User: What is the target, and where does the binder sit on it?

Target sequence: MELRFTRHAKNRNRQIQATTFEILECIENPDSYYIQADGKEIAIKASGNKLLKIVFRRGLAGYEIITIIDRNQ

Starting binder: MSEEQRFELELKREMKAAMDGIAAGDPGAYRRARRVYRRALRRNPSIDRRDAKDGFQILVDEAYNRRDEAAERQ

The predicted pose of the binder on its target:
């Protein structure tokens, strides 16, 4: 699975510093998961000191990360 | 339709217009989106502020992503 970041998701992650492993674990083994009305997917997982909320879409070869939020920050 | 429902529809309409402005590269649109967001918070004092902040951030990021996607098609 490939991770493709939008420019703004990359900017958000500059401060959050979630690793590729943490992002994939959140998406693939979430504590909480739902799909928005427009088809975007949201995964939430506690990861170390972070509570990650990842907004993403599924692509042919992986995930497009639309934005990342750390609820603990 | 009640006055409250009308107000909420107008806020939603204004927020969409601001997000469309961000996507179009309008330099004032983010500030307009912030004003609409703050008005919504004041009108709904019982709202979960962390969820509201997350929702606003998601809308903003999606609008900038639309702008970037449109530029890539050039």
């Amino acid at each position: 699975m490939e991770l493709r970041f939008t420019r703004h998701a990359k900017n958000r992650n500059r401060q959050i510093q979630a690793t590729t492993f943490e992002i994939l674990e959140c998406i693939e083994n979430p504590d909480s998961y739902y799909i928005q009305a427009d088809g975007k997917e949201i995964a939430i997982k506690a990861s170390g000191n972070k509570l990650l909320k990842i907004v993403f879409r599924r692509g042919l070869a992986g995930y497009e990360i639309i934005t990342i939020i750390d609820r603990n920050q | 339709m009640s006055e409250e429902q009308r107000f909420e529809l107008e806020l939603k309409r204004e927020m969409k217009a601001a997000m469309d402005g961000i996507a179009a590269g309008d330099p004032g649109a983010y500030r307009r989106a912030r004003r609409v967001y703050r008005r919504a918070l004041r009108r709904n004092p019982s709202i979960d502020r962390r969820d509201a902040k997350d929702g606003f951030q998601i809308l903003v990021d999606e609008a900038y992503n639309r702008r970037d996607e449109a530029a890539e098609r050039q």

Expert: The target is a DUF4258 domain-containing protein from Nitrospirota. The site spans a helix bearing Arg7, His8 and Arg12, strands bearing Lys40, Lys53, Val55, Arg57 and Ile69, and loop residues such as Arg71. The 74-residue minibinder lays its third helix across this largely basic surface. All structures and binding effects here are computed from models rather than measured.

User: What happens with Asp54Asn, Asp61Leu, Glu62Asp and Arg67Ala in the binder?

Expert: Predicted affinity decreases. In the starting design, Asp54 forms salt bridges with target Lys53 and Arg71, Asp61 with target Arg12, and Glu62 with target Lys40. Losing acids probably outweighs any relief from removing Arg67 near target Arg7, but the variant cannot be placed reliably.

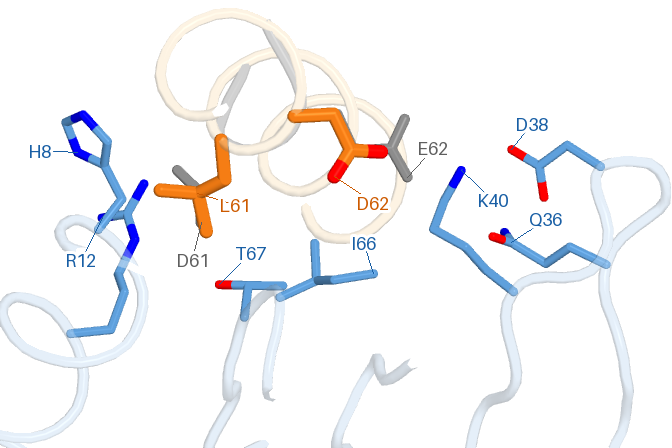
Asp61Leu and Glu62Asp overlaid on the earlier pose, with old side chains gray, new ones orange, and target residues including Arg12 and Lys40 blue. Each close-up shows one of several predicted models, with close polar atoms joined by dashes; some don't hold up in repeat predictions, and the text doesn't count them.

User: And Ile58Tyr, Tyr64Leu and Arg67Glu?

Expert: This variant comes out behind the start in the prediction, with an uncertain binding position. Binder Ile58 originally rests against target Val55 and Ile69, and Tyr64 against target His8. A bulky tyrosine at 58 may fit that hydrophobic patch poorly, though no swap is isolated.

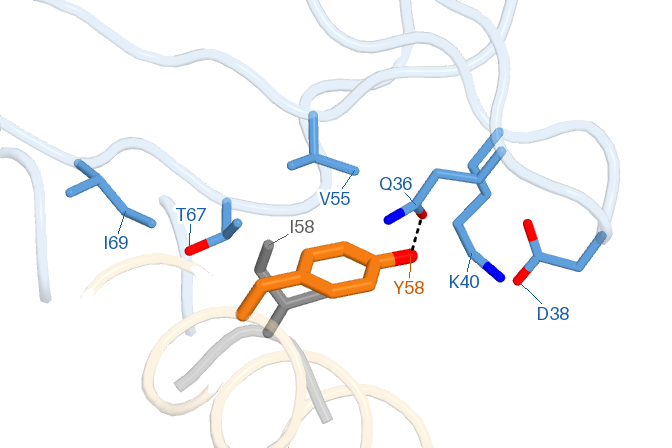
Ile58Tyr near target Lys40, Val55 and Ile69.

User: What about Ile58Val with Arg67Lys?

Expert: The pair is predicted to be neutral, so the starting design stays. The smaller valine keeps target Val55 but loses Ile69, while the lysine avoids the old closeness to target Arg7. These effects may be minor or may cancel.

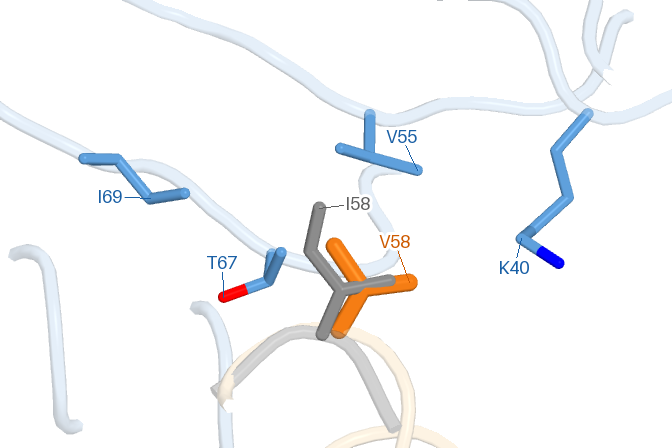
Ile58Val beside target Val55 and Ile69.

User: How do Asp54Glu, Gly55Asn and Tyr64Leu fare?

Expert: Computed binding goes up, making this the best design so far. Glu54 retains the salt bridges to target Lys53 and Arg71, Asn55 grazes that lysine, and binder Asp51 gains a bridge to it. Leu64 takes over the packing against target His8. Glutamate suits a helix better than aspartate, and replacing glycine may also steady it, but the credit belongs to the set.

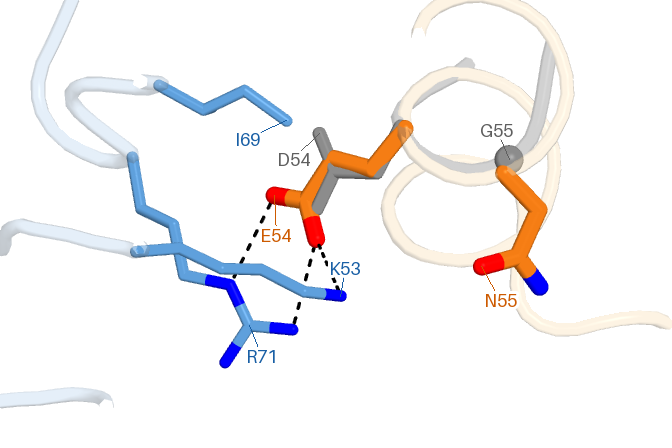
Asp54Glu and Gly55Asn with target Lys53, Ile69 and Arg71.

User: Building on that, what does Asp68Pro do?

Expert: It is predicted to be strongly deleterious, leaving no dependable pose. Asp68 makes a salt bridge with target Arg7 and a hydrogen bond with target His8. Proline offers neither and lacks the backbone hydrogen a helix uses, so both lost pairing and distortion are plausible causes.

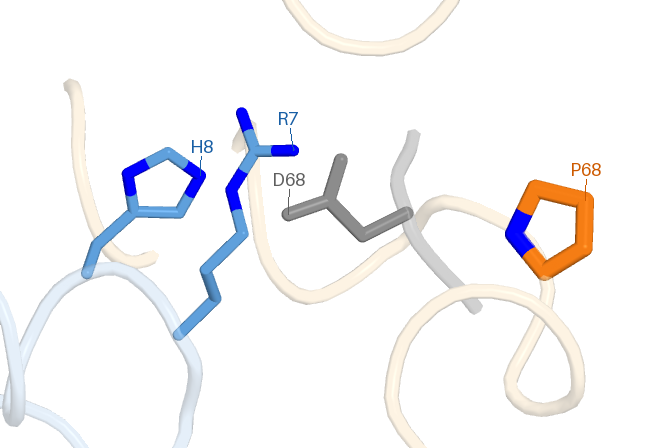
Asp68Pro overlaid on the earlier pose, by target Arg7 and His8.

User: What about Arg50Lys, Asp61Pro and Leu64Val?

Expert: Predicted affinity decreases sharply, and the binder's placement becomes unclear. Proline removes Asp61's salt bridge to target Arg12 and hydrogen bond to target Thr67, and may kink the helix mid-interface. The swaps at 50, beside target Arg71, and 64, against target His8, could also contribute.

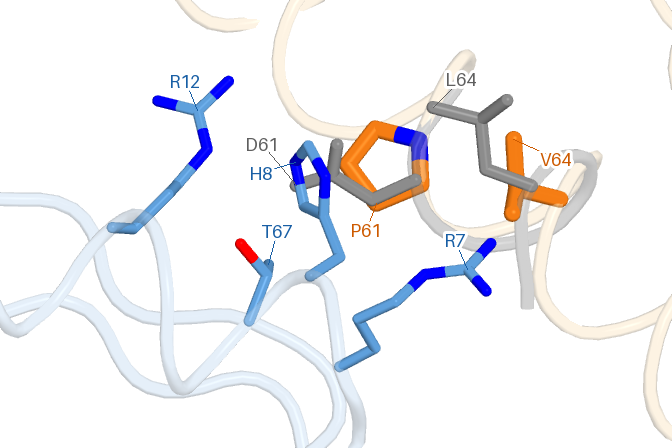
Asp61Pro and Leu64Val with target His8, Arg12 and Thr67.

User: And Glu54Gln, Asp61Trp, Glu62Gln and Glu69Tyr?

Expert: They come out far behind in the prediction, without a trustworthy pose. The acids facing target Lys53, Arg71, Arg12 and Lys40 all become uncharged. That likely costs much more than is saved by easing repulsion between binder Glu69 and target Glu64.

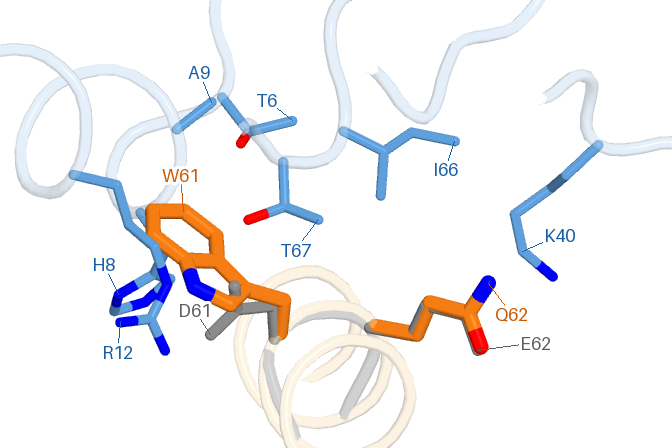
Asp61Trp and Glu62Gln overlaid on the earlier pose, near target Arg12, Lys40 and Thr67.

User: What do Tyr37Arg and Lys53Arg in the binder do?

Expert: They are predicted to be beneficial, and both carry forward. Neither position, on the second and third helices respectively, touches the target steadily before or after. Elsewhere, binder Gln57 gains a hydrogen bond to target Thr67, while binder Asp51 loses its bridge to target Lys53. These contacts do not clearly explain the gain.

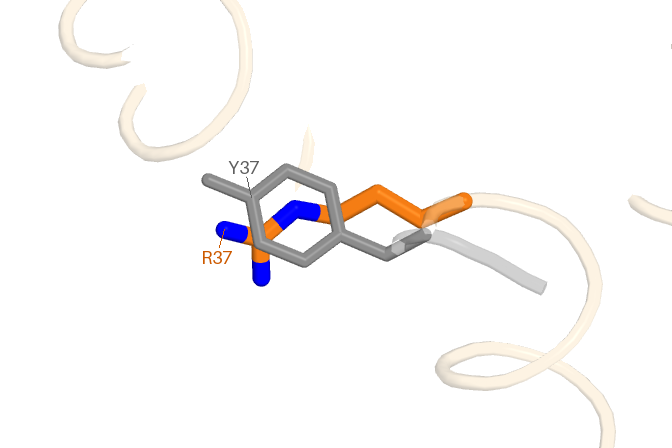
Tyr37Arg, with no target residue close enough to draw.

User: How about Arg50Trp, Asp51Trp, Gln57Trp and Glu62Leu?

Expert: Computed binding goes down steeply, and no convincing arrangement emerges. Asp51 had paired with target Arg71, Glu62 with target Lys40 and Arg57, and Gln57 had bonded to target Thr67. Bulky hydrophobic groups there and at 50 probably suit this charged surface badly.

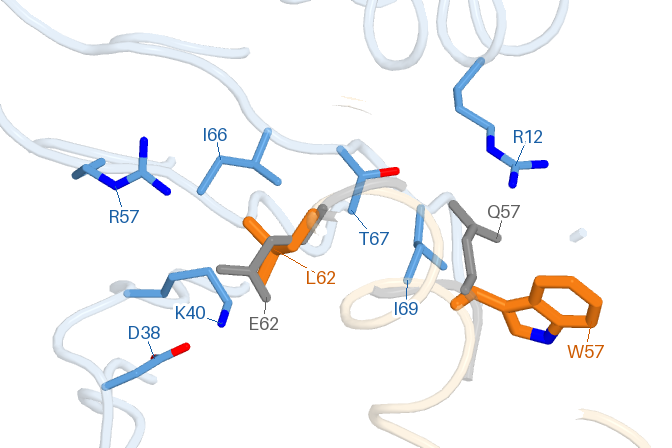
Glu62Leu and Gln57Trp overlaid on the earlier pose, near target Arg12, Lys40 and Arg57.

User: What follows from Glu62Tyr, Asn65His and Glu69Arg?

Expert: Predicted affinity decreases greatly, and the binder adopts a different pose. Tyr62 now lies against target residues including Leu3, Leu24 and Tyr63, while His65 and Arg69 engage target Glu28. Losing Glu62's salt bridges may be what releases the original arrangement.

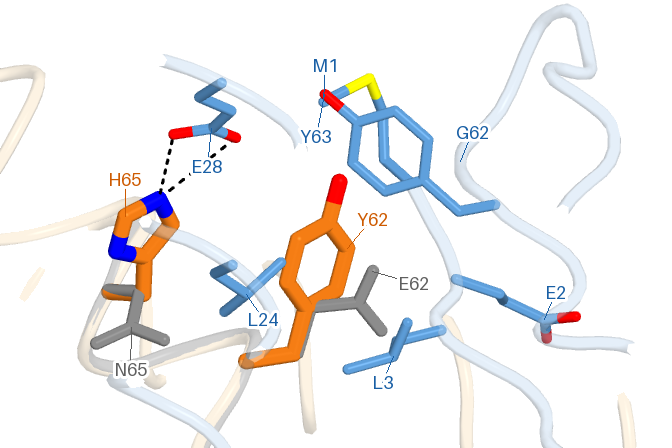
Glu62Tyr and Asn65His, with the old binder overlaid on the new pose, near target Leu24, Glu28 and Tyr63.

User: And Asn65His alone?

Expert: It comes out ahead in the prediction and joins the best design so far. Histidine still packs against target Thr6, but trades asparagine's hydrogen bond to that residue for one to target Glu64. Its ring seems suited to reaching both. The preceding variant's loss therefore probably stems from the other swaps or their combination.

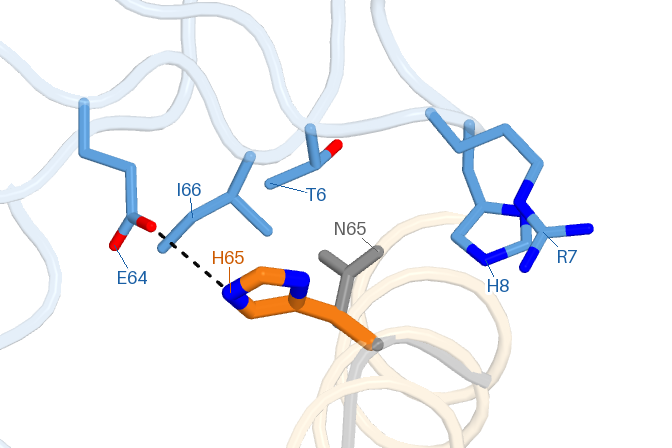
Asn65His with target Thr6, Glu64 and Ile66.

User: What about Arg34Leu, Asp48Ser, Leu59Gly and Arg67Leu?

Expert: Predicted affinity increases, and all four are kept. Binder position 34 is in the second helix, 48 in a loop, and 59 and 67 in the third helix. None holds a lasting target contact just before or after the swaps, and binder Asp51 loses its bridge to target Arg71, so the contacts leave this gain unexplained.

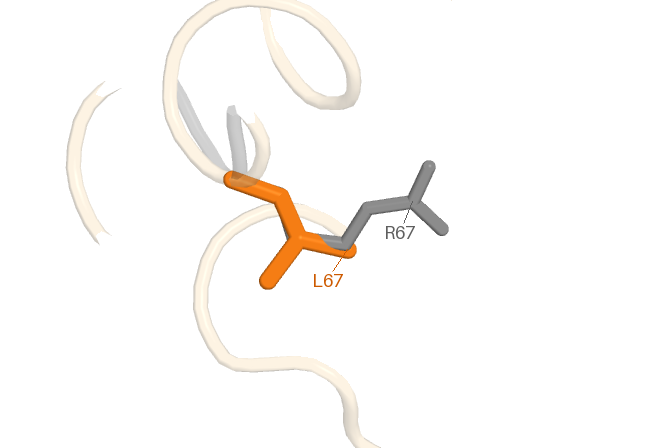
Arg67Leu, with no target residue within drawing range.

User: How do Glu62Asp and Leu64Ser compare?

Expert: Computed binding is about level, so neither is adopted. Asp62 preserves the salt bridges to target Lys40 and Arg57 and adds packing against target Ile66. Ser64 still meets target His8, and binder His65 now packs against target Glu64. This suggests that charge matters more than length at 62, and that binder position 64 is tolerant.

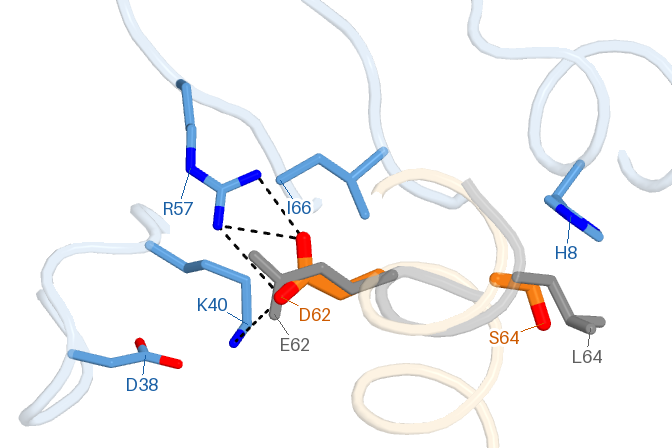
Glu62Asp and Leu64Ser with target His8, Lys40, Arg57 and Ile66.

User: What does Phe7Arg in the binder do?

Expert: It is predicted to be neutral and is left out. This position is on the first helix, where neither the aromatic ring nor the charged replacement engages the target steadily.

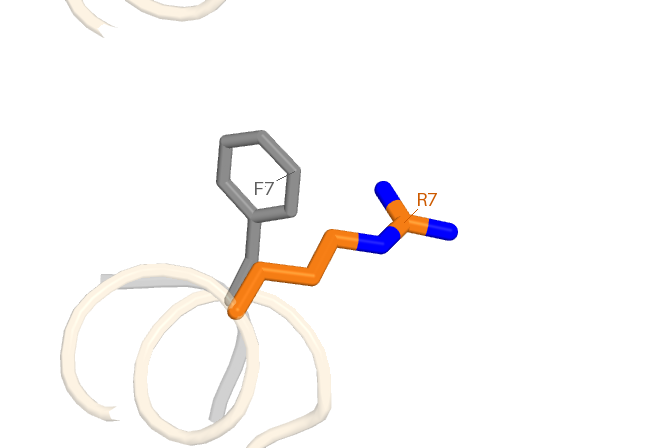
Phe7Arg, with no target residue near enough to show.

User: And Gln5Glu?

Expert: Predicted affinity is essentially unchanged, so Gln5 stays. The added acid, also on the binder's first helix, finds no regular partner, presumably because it is too far from the basic site.

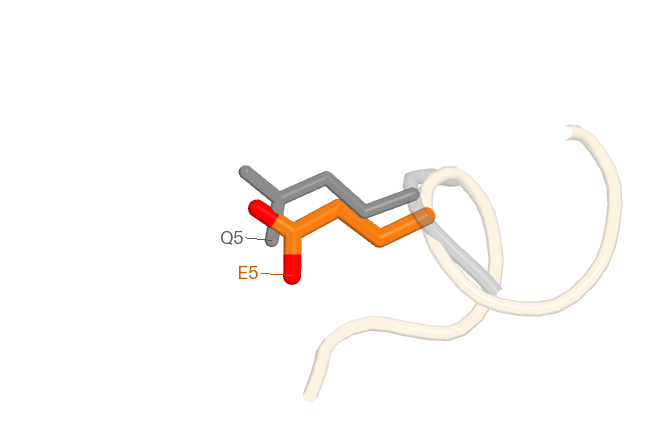
Gln5Glu, with no target residue close enough to appear.

User: What happens with Glu54Trp, Asp61Tyr, Glu62Asn and Asp68Tyr?

Expert: The variant falls far behind in the prediction, and its docking is unresolved. It strips out acids that pair with basic residues along the whole site, from target Arg71 to Arg7. Aromatic rings and an amide cannot form those salt bridges, which likely explains the drop.

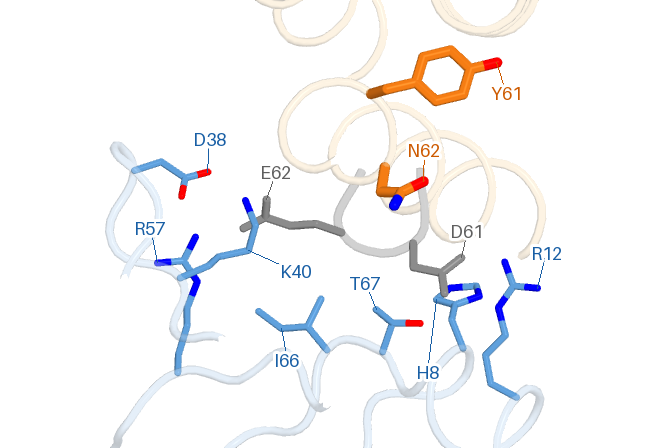
Glu62Asn and Asp61Tyr overlaid on the earlier pose, near target Arg12, Lys40 and Arg57.

User: What about Glu62Lys by itself?

Expert: Computed binding goes down a long way, with no reliable placement. The swap puts a positive charge where glutamate paired with target Lys40 and Arg57, probably turning attraction into repulsion. The nearby target Asp38 apparently cannot compensate.

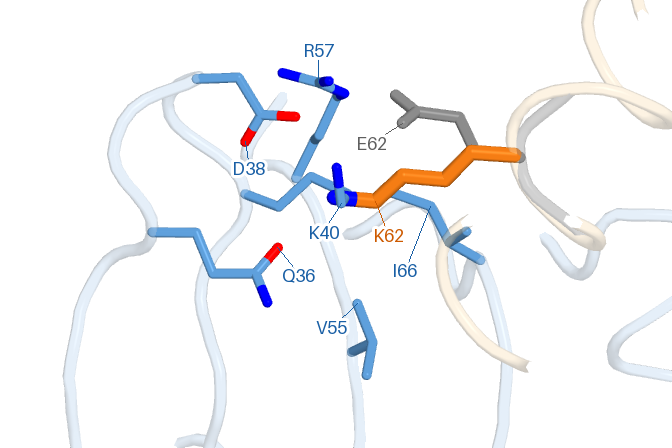
Glu62Lys overlaid on the earlier pose, among target Asp38, Lys40 and Arg57.

User: And Glu62Met?

Expert: It is predicted to be highly deleterious. Methionine nestles against target Lys40 and Ile66, but the salt bridges to Lys40 and Arg57 are gone. Since the variant with aspartate holds level, negative charge appears to be what this position needs, and packing alone seems a poor substitute.

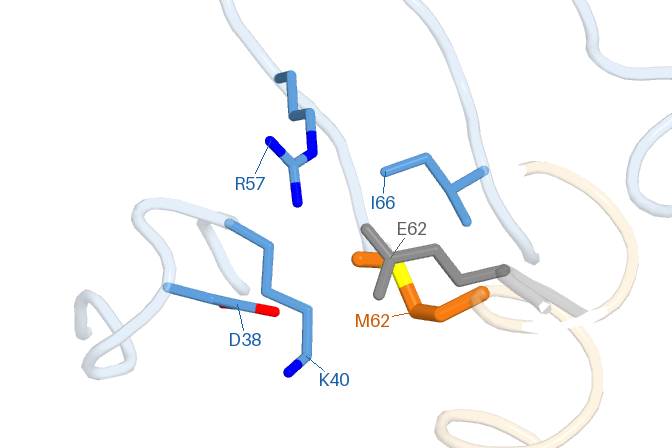
Glu62Met with target Asp38, Lys40, Arg57 and Ile66.

User: Which design is best overall?

Expert: The one combining Arg34Leu, Tyr37Arg, Asp48Ser, Lys53Arg, Asp54Glu, Gly55Asn, Leu59Gly, Tyr64Leu, Asn65His and Arg67Leu. It comes out far ahead of the start in the prediction, with a confidently modelled interface.

Final binder: MSEEQRFELELKREMKAAMDGIAAGDPGAYRRALRVRRRALRRNPSISRRDARENFQIGVDEALHRLDEAAERQ

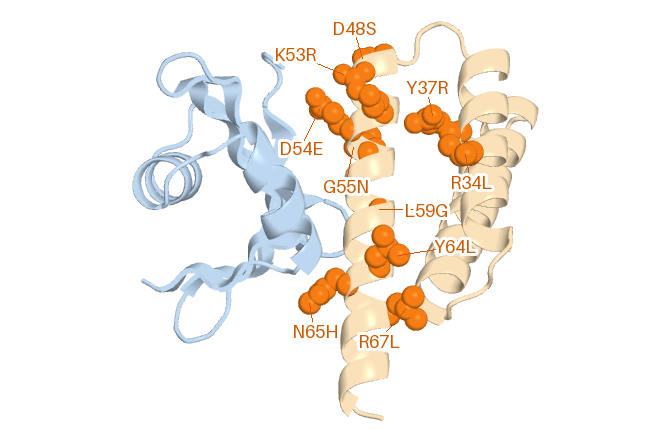
The whole final complex, with the target pale blue, the binder pale orange, and side chains that differ from the start as orange spheres.

User: So what does this target want from a binder?

Expert: The predictions favor an unbroken helix presenting a row of acids: binder Glu54 to target Lys53 and Arg71, Asp61 to target Arg12, Glu62 to target Lys40 and Arg57, and Asp68 to target Arg7. The evidence is cleanest at 62. The acids at 54 and 61 are only changed alongside other residues, and the one at 68 is changed alone only to proline.

Between the acids, the favored design has Gln57 hydrogen bonding to target Thr67 and the backbone of Ile68, a modest aliphatic side chain at 58 against target Val55, and His65 reaching target Thr6 and Glu64. Binder position 64, against target His8, seems to accept varied side chains. Swaps away from the interface can raise predicted affinity too, for unclear reasons.

The predictions argue against proline in the binding helix, against crowding its contact face with large aromatic residues, and above all against neutralizing or reversing the acids that meet the target's lysines and arginines.